The site on this target is a chemical mixture. Leu79, Val109 and Ile110 offer greasy surface, as do Ile72, Pro73 and Ile76, yet the same face carries the positive charges of Arg80, Arg105, Arg112 and Lys113, and the negative ones of Glu36 and Glu84. A binder has to cover the greasy parts without stranding charge, and to place its own charges beside opposite ones. The target is a STAS domain-containing protein from a Leptospiraceae bacterium, and the binder is a 72-residue minibinder.

Everything here is computed: the structures and the effects on binding come from a model, and nothing has been tested at the bench.

Target sequence: MAINNLKVDEFEVETTLNKSVLELKFRGSIHAANPEEFMQPFFDDIINEALSRKLSLKCDFVELEYMNSASIPPLIHLLRQLAENEINGDFIYDSSRKVQTASFRALDVIARKSDYTNVKGV

Starting binder sequence: MSLEEKAEAMLEEFVREHPDEAKILSEEELKDMREIFFILFEMDPDIDYEDFKKLAVRVAKLFVEFVREANN

Modelled complex:
């Protein structure tokens, strides 16, 4: 099954399969009031593909300029789906950006509860 | 009211209104949840409190579910 990209307004996620790693590159900005409406179905598809093909995930947020606080719940849900399905997931952000550092501190607190999920500043 | 005081108030409200879920969390995990609430306020400091409460409760319930599964 083909792995789809996501594009909603100025927000996009590019998917690339690199050997056994499914890479998601996040770009643009998330300003939507209810971002779960597009993020959740996309992440469900990603999880199903990773299970089907026994892939790990690499979520690269370095080029994401902005995400609102409403975007946090769908990302937590993705972390949970990774842990539930025993899929390794690395989340990478740009630690030199203060806005990203705050957002990914919240995700790191949660990710640390699982051996399958890791949040790392670069 | 400081962001720290707001986060503590929201934690107290969550524990009061959702005791069955809150009791699953250890003292350390309650401190983690308070830090998460602090960060959510920091991301959107002008958010209306009722909108923040809805977001915080969603996040808290997801965190509780995550902790429950991780502690299996």

The starting binder meets the target with two helices. On helix 3, Asp32 and Ile36 lie against the target's Val109, Ile39 rests on Arg105 and Ala106, and Met43 reaches Ser69, Ile72 and Ser103. On helix 4, Leu55, Arg58, Val59 and Leu62 line up along Pro73, while Phe66 sits among Leu79, Arg80, Ala83, Ile110, Lys113 and Ser114. This binder is the first parent; a design replaces it only when its predicted binding is better.

The first design carries Glu13Ala, on helix 1. Glu13Ala and its consequence for complex formation with the target: no difference, by prediction, and the parent stays. Neither the glutamate nor the alanine makes a steady contact with the target. Removing a charge this far from the interface presumably leaves the binding surface as it was.

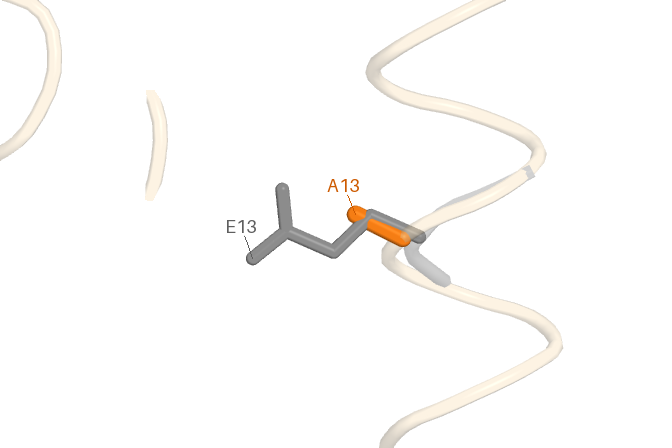
Close-up of Glu13Ala, with the old side chain in gray, the new one in orange and the target in blue; no target residue is close enough to be drawn. The close-ups each come from a single predicted structure, whose polar contacts are dashed; the text counts only contacts that most of the models share.

Next comes Ile36Val, in the middle of helix 3. The Ile36Val variant is predicted to show binding on par with the parent, which is kept. Ile36 packs against the target's Val109 and Ile110; Val36 holds on to Val109 but no longer reaches Ile110. The two side chains differ by a single carbon and are equally greasy, which may be why so little changes.

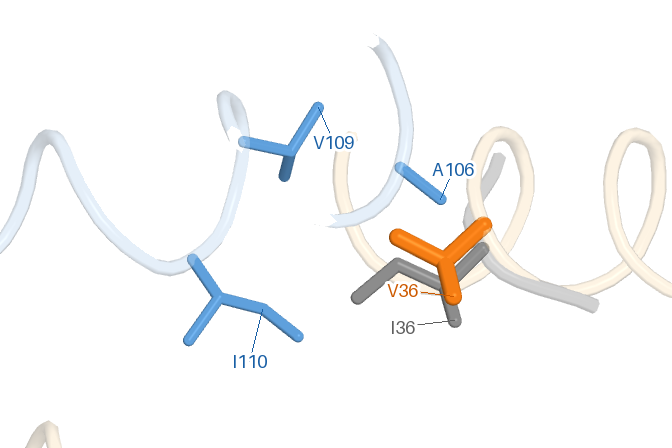
Close-up of Ile36Val beside the target's Val109 and Ile110, with Ala106 nearby.

The following design combines three mutations on helix 4: Leu55Ala, Arg58Tyr and Phe63Trp. Swapped into the parent together, they are predicted to impair binding, so the parent stands. In the parent, Leu55 packs on the target's Ser69 and Pro73, Arg58 pairs with Glu36 while lying on Pro73, and Phe63 covers Ile110 and Lys113. For the triple variant the model settles on no trustworthy placement, so there are no new contacts to compare. The loss can't be assigned to any one of the three.

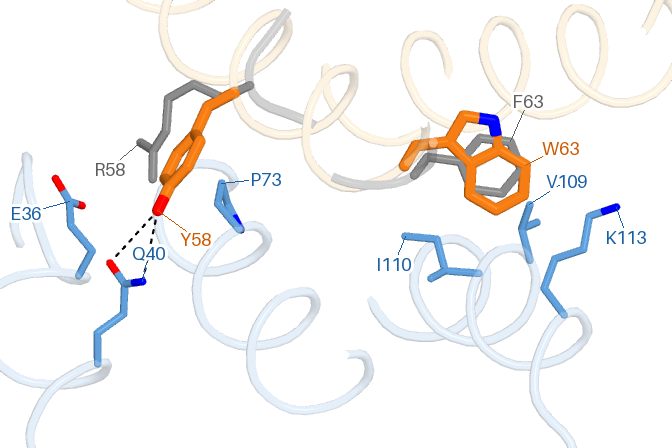
Close-up of Arg58Tyr and Phe63Trp, with the target's Glu36, Gln40, Pro73, Val109, Ile110 and Lys113.

Ile39Phe changes a residue on helix 3 that faces the target's Arg105 and Ala106. For this binder, Ile39Phe is predicted to help binding, and by a large margin; it becomes the new parent. Phe39 keeps both old contacts and adds Ala102. Nearby, Glu42 trades its salt bridge with Arg105 for packing on Ala102, and Glu29 lets go of Lys113, so the gain comes despite two lost ion pairs. One plausible reason is shape: isoleucine branches right beside the backbone, whereas phenylalanine carries its bulk farther out.

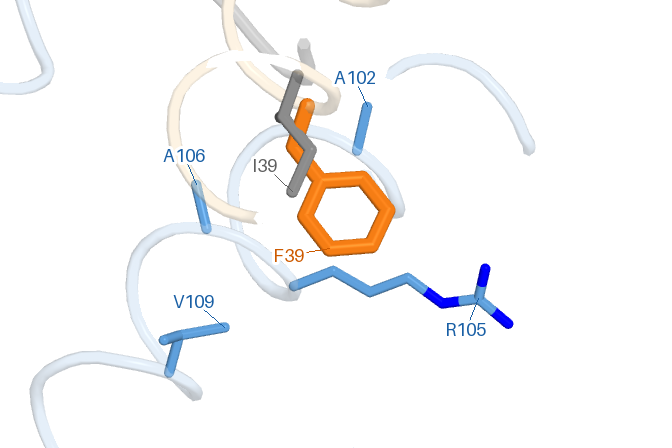
Close-up of Ile39Phe against the target's Ala102, Arg105, Ala106 and Val109.

On this new parent, the next design brings together Glu42Gln on helix 3 with Phe63Ile and Phe66Leu on helix 4. Glu42Gln, Phe63Ile and Phe66Leu, and their consequence for complex formation with the target: a large loss, as modelled. The parent is retained. Gln42 still packs on the target's Ala102, as Glu42 does. Ile63 keeps Ile110 but drops Lys113, and Leu66 keeps only Arg80 and Lys113 of the six residues that Phe66 touches. The shrunken contact on helix 4 is the likeliest cause, though the design doesn't separate position 63 from position 66.

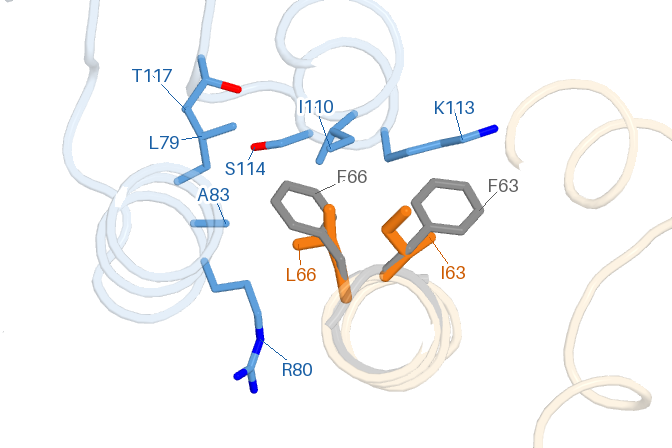
Close-up of Phe63Ile and Phe66Leu, with the target's Leu79, Arg80, Ala83, Ile110, Lys113, Ser114 and Thr117.

Met43Trp sits near the end of helix 3. The Met43Trp variant is predicted to show weaker binding than the parent, which remains in place. Met43 packs on the target's Ser69, Ile72, Ala102 and Ser103. Trp43 spreads onto Met67 and Asn68 as well, but gives up Ala102. More contacts do not mean better predicted binding here; the indole may simply be too large for the space.

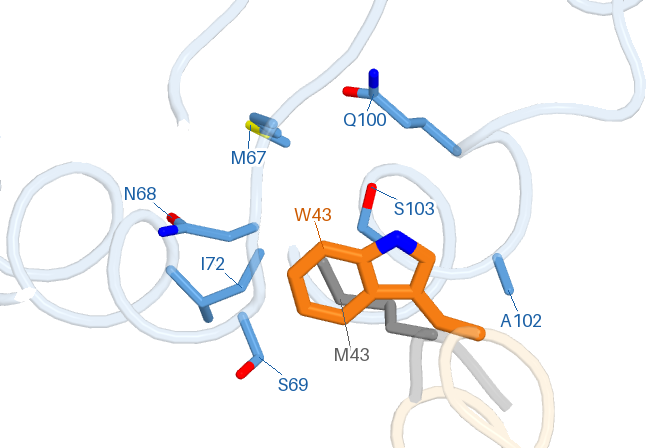
Close-up of Met43Trp among the target's Met67, Asn68, Ser69, Ile72, Gln100, Ala102 and Ser103.

The same position changes again in a triple design: Met43Phe on helix 3, with Arg58Asp and Leu62Gln on helix 4. Swapped into the parent, this set is predicted to impair binding, and the parent holds. Phe43 behaves much like the tryptophan, adding the target's Met67, Asn68 and Val99 while losing Ala102. Asp58 still lies on Pro73 but forfeits the salt bridge with Glu36, since both are now acids. Gln62 forms hydrogen bonds to Arg80 and to the backbone of Pro73 and His77, yet loses its packing on Pro73, and Glu65 loses its salt bridge with Arg80. Any of these changes could contribute, and the design can't rank them.

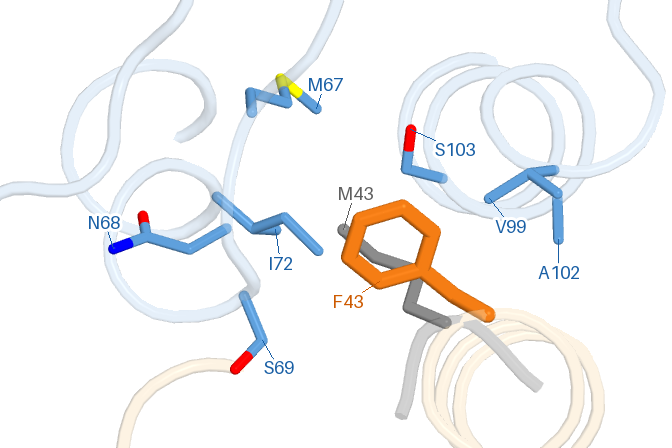
Close-up of Met43Phe among the target's Met67, Asn68, Ser69, Ile72, Val99, Ala102 and Ser103.

Phe66Asn, on helix 4, stands alone. For this binder, Phe66Asn is predicted to hinder binding severely, and the parent is unchanged. Phe66 touches Leu79, Arg80, Ala83, Ile110, Lys113 and Ser114 on the target; Asn66 only grazes Arg80, Ile110 and Lys113. Arg58 also loses its salt bridge with Glu36. The probable reason is that a small polar side chain cannot replace a large greasy ring. With no other mutation present, the predicted loss belongs to this position.

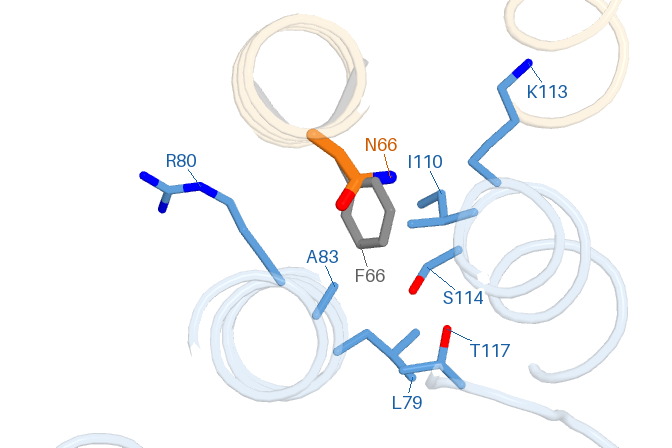
Close-up of Phe66Asn, with the target's Leu79, Arg80, Ala83, Ile110, Lys113, Ser114 and Thr117.

Asp32Ser lies near the start of the helix 3 contact surface. Asp32Ser and its consequence for complex formation with the target: a large loss, according to the model, so the parent stays. In the parent, Asp32 packs on Val109 and forms a salt bridge with Lys113. Ser32 keeps no more than a light touch on Val109. Glu29 picks up a salt bridge with Lys113, but this evidently doesn't compensate. The missing negative charge at position 32 is the natural suspect, because serine is polar but uncharged.

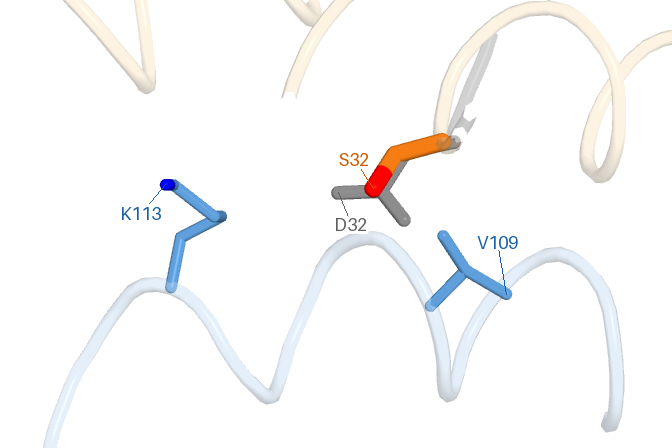
Close-up of Asp32Ser beside the target's Val109 and Lys113.

Leu55Phe changes a residue at the start of the helix 4 contact surface. The Leu55Phe variant is predicted to show stronger binding than the parent, by a clear though not dramatic step, and it becomes the new parent. Leu55 packs on the target's Ser69 and Pro73; Phe55 keeps both and adds Ile72. There are costs elsewhere: Leu40 leaves Ile72, Arg58 drops its salt bridge with Glu36, and Glu65 no longer packs on Arg80. The larger greasy surface at position 55 probably outweighs them.

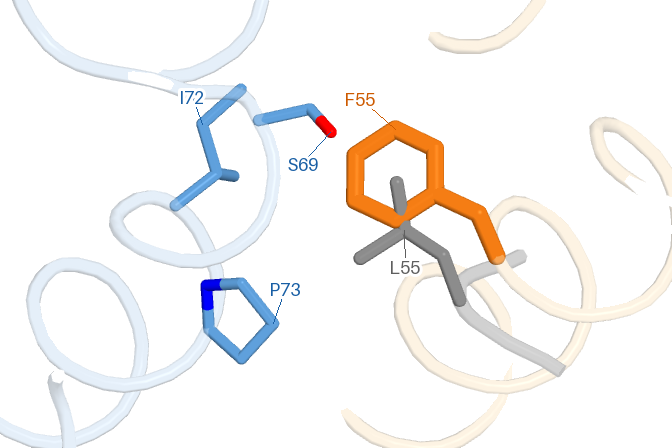
Close-up of Leu55Phe against the target's Ser69, Ile72 and Pro73.

Another triple follows: Glu42Phe on helix 3, with Phe63Leu and Phe66Met on helix 4. Swapped into the parent, these changes are predicted to impair binding badly, and the parent is kept. Phe42 packs on the target's Ala102, just as Glu42 does. Leu63 keeps Lys113 but loses Ile110, while Met66 retains only Arg80 and Ile110. Glu35 also loses its salt bridge with Arg112. Met66 is greasy and long, but it lacks the ring, and the thinner coverage on helix 4 may explain the drop; the three mutations remain entangled.

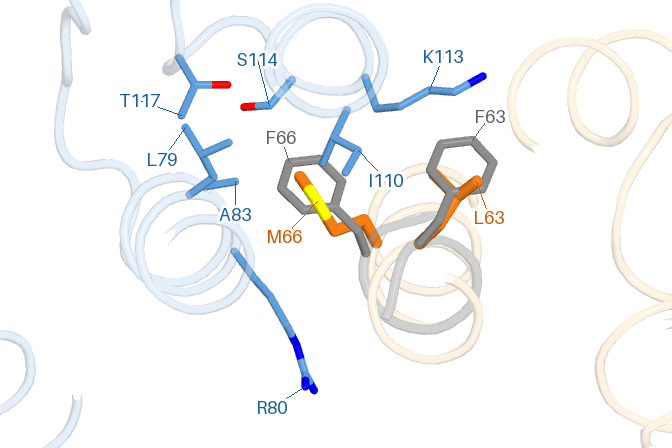
Close-up of Phe63Leu and Phe66Met, with the target's Leu79, Arg80, Ala83, Ile110, Lys113, Ser114 and Thr117.

The next design combines Met43Gln at the end of helix 3, Asp44Phe in the loop just after it, and Ala70Val near the end of helix 4. For this binder, the combination is predicted to help binding plainly, and it is carried forward as the new parent. Gln43 gives up the target's Ser69 and Ile72, but packs on Gln100, Ala102 and Ser103 and hydrogen-bonds to Ser103 and to the backbone of both Ala102 and Ser103. Asp44 has no steady partner, whereas Phe44 covers Asn68, Ser69 and Ile72. Val70 packs on Lys113 and Ser114, where Ala70 merely brushes Lys113. New polar and greasy contacts arrive together, so the credit stays shared.

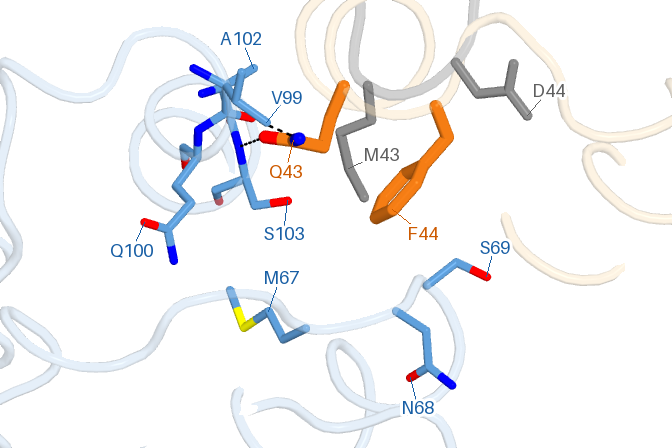
Close-up of Met43Gln and Asp44Phe, with the target's Met67, Asn68, Ser69, Val99, Gln100, Ala102 and Ser103.

Phe39Ile returns position 39 to its original residue, now in the changed surroundings. Phe39Ile and its consequence for complex formation with the target: a large loss, by prediction, and the parent remains. Ile39 keeps Ala102, Arg105 and Ala106 but loses Val109. Glu42 regains its salt bridge with Arg105, yet leaves Ala102, and Gln43 loses both its packing on Gln100 and its hydrogen bond to the backbone of Ala102. Branching close to the backbone again seems a poor match for this spot.

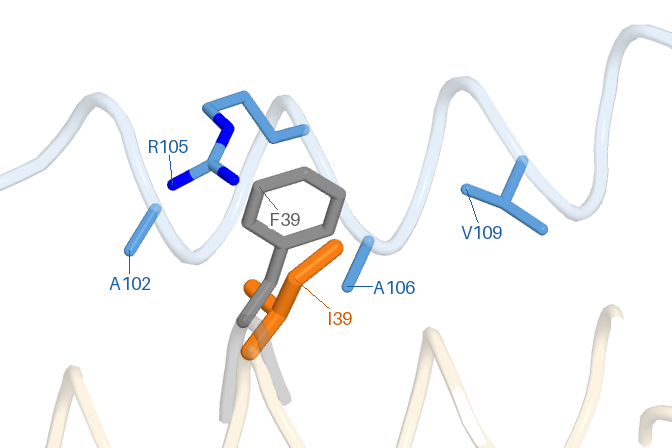
Close-up of Phe39Ile against the target's Ala102, Arg105, Ala106 and Val109.

Three mutations come together next: Leu40Lys on helix 3, with Phe63Met and Glu69Lys on helix 4. The triple variant is predicted to show far weaker binding than the parent, which stays. In the parent, Leu40 packs on the target's Ala106, Phe63 on Ile110, and Glu69 on Glu84, an acid against an acid. On paper, Lys69 should ease that repulsion. The model finds no dependable arrangement for this variant, however, so whether it does so can't be seen, and the loss can't be traced to one residue.

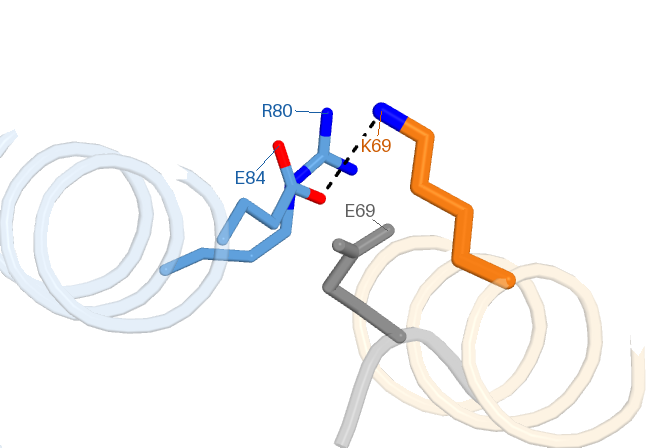
Close-up of Glu69Lys, with the target's Arg80 and Glu84.

Phe44Arg changes only the loop residue. Swapped into the parent, the Phe44Arg change is predicted to impair binding, and the parent holds. Phe44 covers the target's Asn68, Ser69 and Ile72; Arg44 keeps just a passing touch on Ser69. Gln43 shifts too, gaining Ser69 but losing Gln100 and the backbone hydrogen bond to Ala102. A charged side chain is probably a poor substitute for a greasy ring beside Ile72.

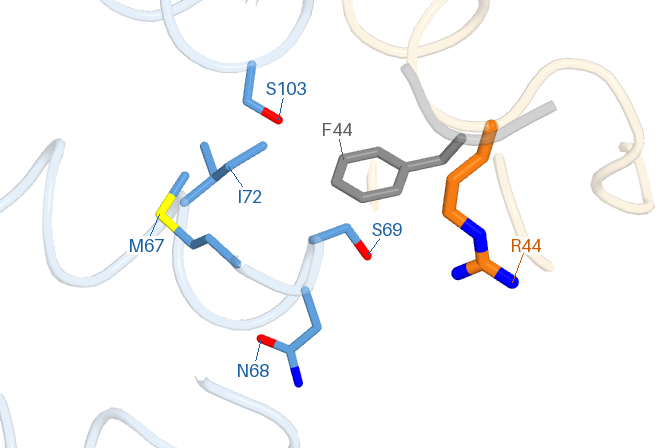
Close-up of Phe44Arg among the target's Met67, Asn68, Ser69, Ile72 and Ser103.

Arg58Lys, on helix 4, swaps one positive residue for another. For this binder, Arg58Lys is predicted to be binding-neutral, so the parent is kept. Both side chains pack on the target's Pro73, and in this parent Arg58 has no salt bridge with Glu36 to lose. Same charge and similar length probably account for the tie.

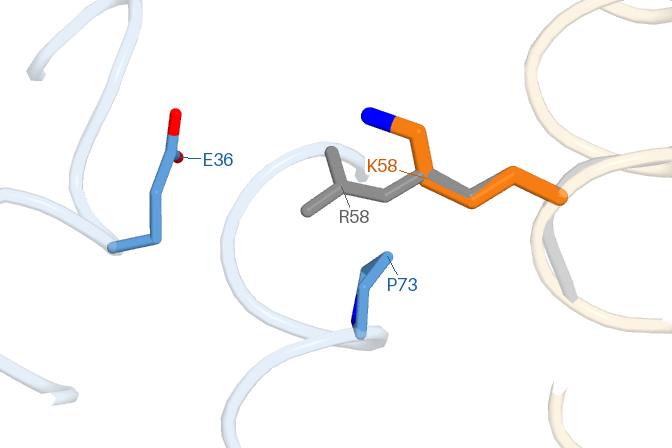
Close-up of Arg58Lys beside the target's Glu36 and Pro73.

Gln43Ile tests position 43 on its own. Gln43Ile and its consequence for complex formation with the target: a large loss, as computed, and the parent stands. Ile43 still packs on Ala102 and Ser103, but loses Gln100 and every hydrogen bond that Gln43 makes. Phe39 comes away from Ala102, and Phe44 from Asn68 and Ile72. The likely reason is that isoleucine has no polar group with which to satisfy this stretch of the target.

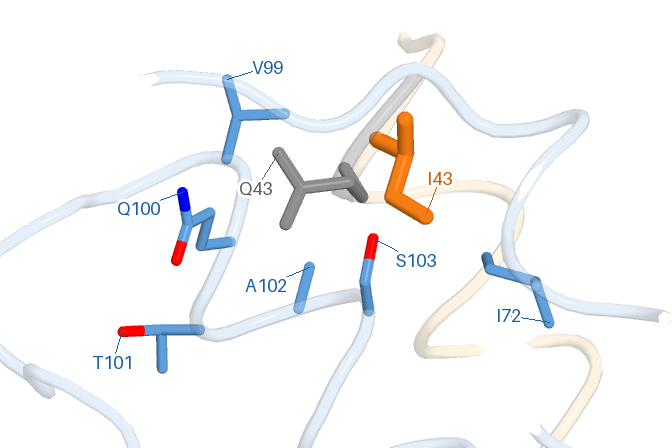
Close-up of Gln43Ile among the target's Ile72, Val99, Gln100, Thr101, Ala102 and Ser103.

Phe39Leu gives position 39 a third greasy side chain. The Phe39Leu variant is predicted to show binding on par with the parent, which is retained. Leu39 packs on Ala102, Arg105 and Ala106 without Val109, and Glu35 loses its salt bridge with Arg112. Ile39 makes those same three contacts and is predicted to be much worse, so the contacts alone don't explain the difference. Leucine, like phenylalanine, does not branch right beside the backbone, which fits all three results.

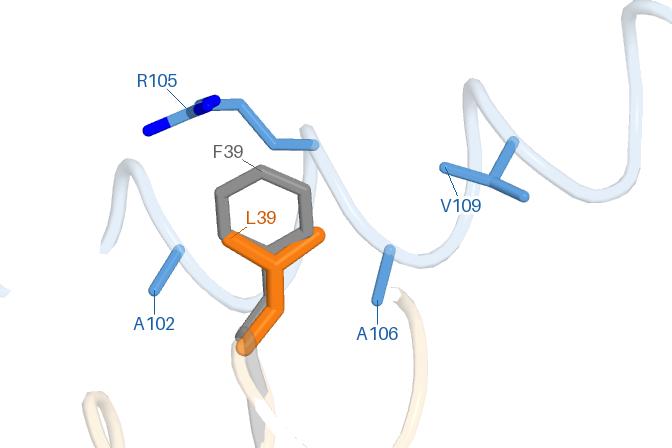
Close-up of Phe39Leu against the target's Ala102, Arg105, Ala106 and Val109.

The next design joins Ile47Gln, in the loop between the helices, to Phe66Ser and Glu69Tyr on helix 4. Swapped into the parent, the trio is predicted to impair binding, and the parent is unchanged. Gln47 gains a hydrogen bond to the target's Ser69, and Tyr69 gains one to the backbone of Glu84 while removing the like charge. Ser66, though, barely meets Arg80 and Ile110, while Phe63 loses Ile110 and Val70 loses Lys113 and Ser114. The missing ring at position 66 is the likely weak point, though the mutations aren't separated.

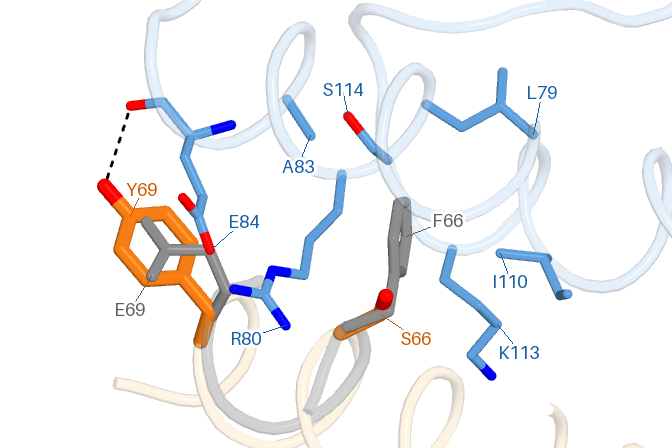
Close-up of Phe66Ser and Glu69Tyr, with the target's Leu79, Arg80, Ala83, Glu84, Ile110, Lys113 and Ser114.

The best design overall is therefore the current parent, which carries Ile39Phe, Met43Gln, Asp44Phe, Leu55Phe and Ala70Val. Its predicted binding is far better than that of the starting binder.

Final binder sequence: MSLEEKAEAMLEEFVREHPDEAKILSEEELKDMREIFFFLFEQFPDIDYEDFKKFAVRVAKLFVEFVREVNN

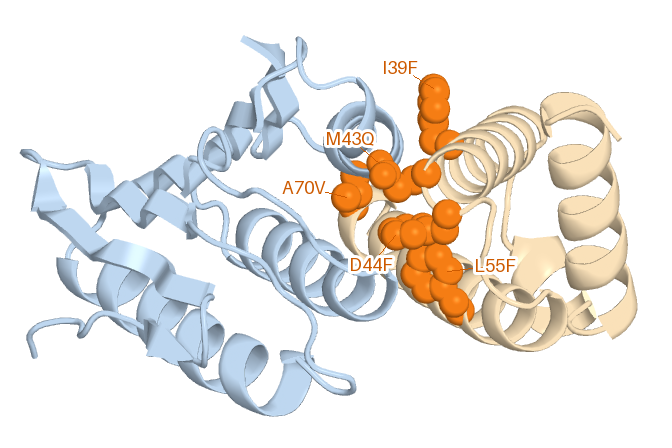
The whole final complex, with the target in pale blue, the binder in pale orange and the side chains that differ from the start shown as orange spheres.

What this target wants, as far as the predictions go, is a greasy core with a few well-placed polar contacts. Position 66 favors a large aromatic ring among Leu79, Arg80, Ala83, Ile110, Lys113 and Ser114: asparagine alone is costly, and leucine, methionine and serine all appear in losing combinations. Position 39 favors phenylalanine or leucine over isoleucine, against Ala102, Arg105 and Ala106. Position 55 favors phenylalanine over leucine, beside Ser69, Ile72 and Pro73. Position 44 favors phenylalanine over arginine near Ile72, though its advantage over the original aspartate is never isolated.

Polar chemistry matters in particular places. Position 32 favors an acid facing Lys113. Position 43 favors glutamine, which can hydrogen-bond around Ala102 and Ser103; isoleucine forfeits those bonds, and tryptophan does worse than the original methionine. Position 58 accepts arginine or lysine equally, and position 36 accepts isoleucine or valine.

Other lessons stay tentative. Every replacement of Phe63 sits in a losing combination, so keeping it is prudent rather than proven. Val70 arrives with two other changes, and its own share is unknown. Glu69 remains close to Glu84, an apparent flaw that neither combination replacing it resolves. The predictions advise against shrinking the ring at position 66, removing the acid at position 32, or judging a mutation by its number of contacts alone.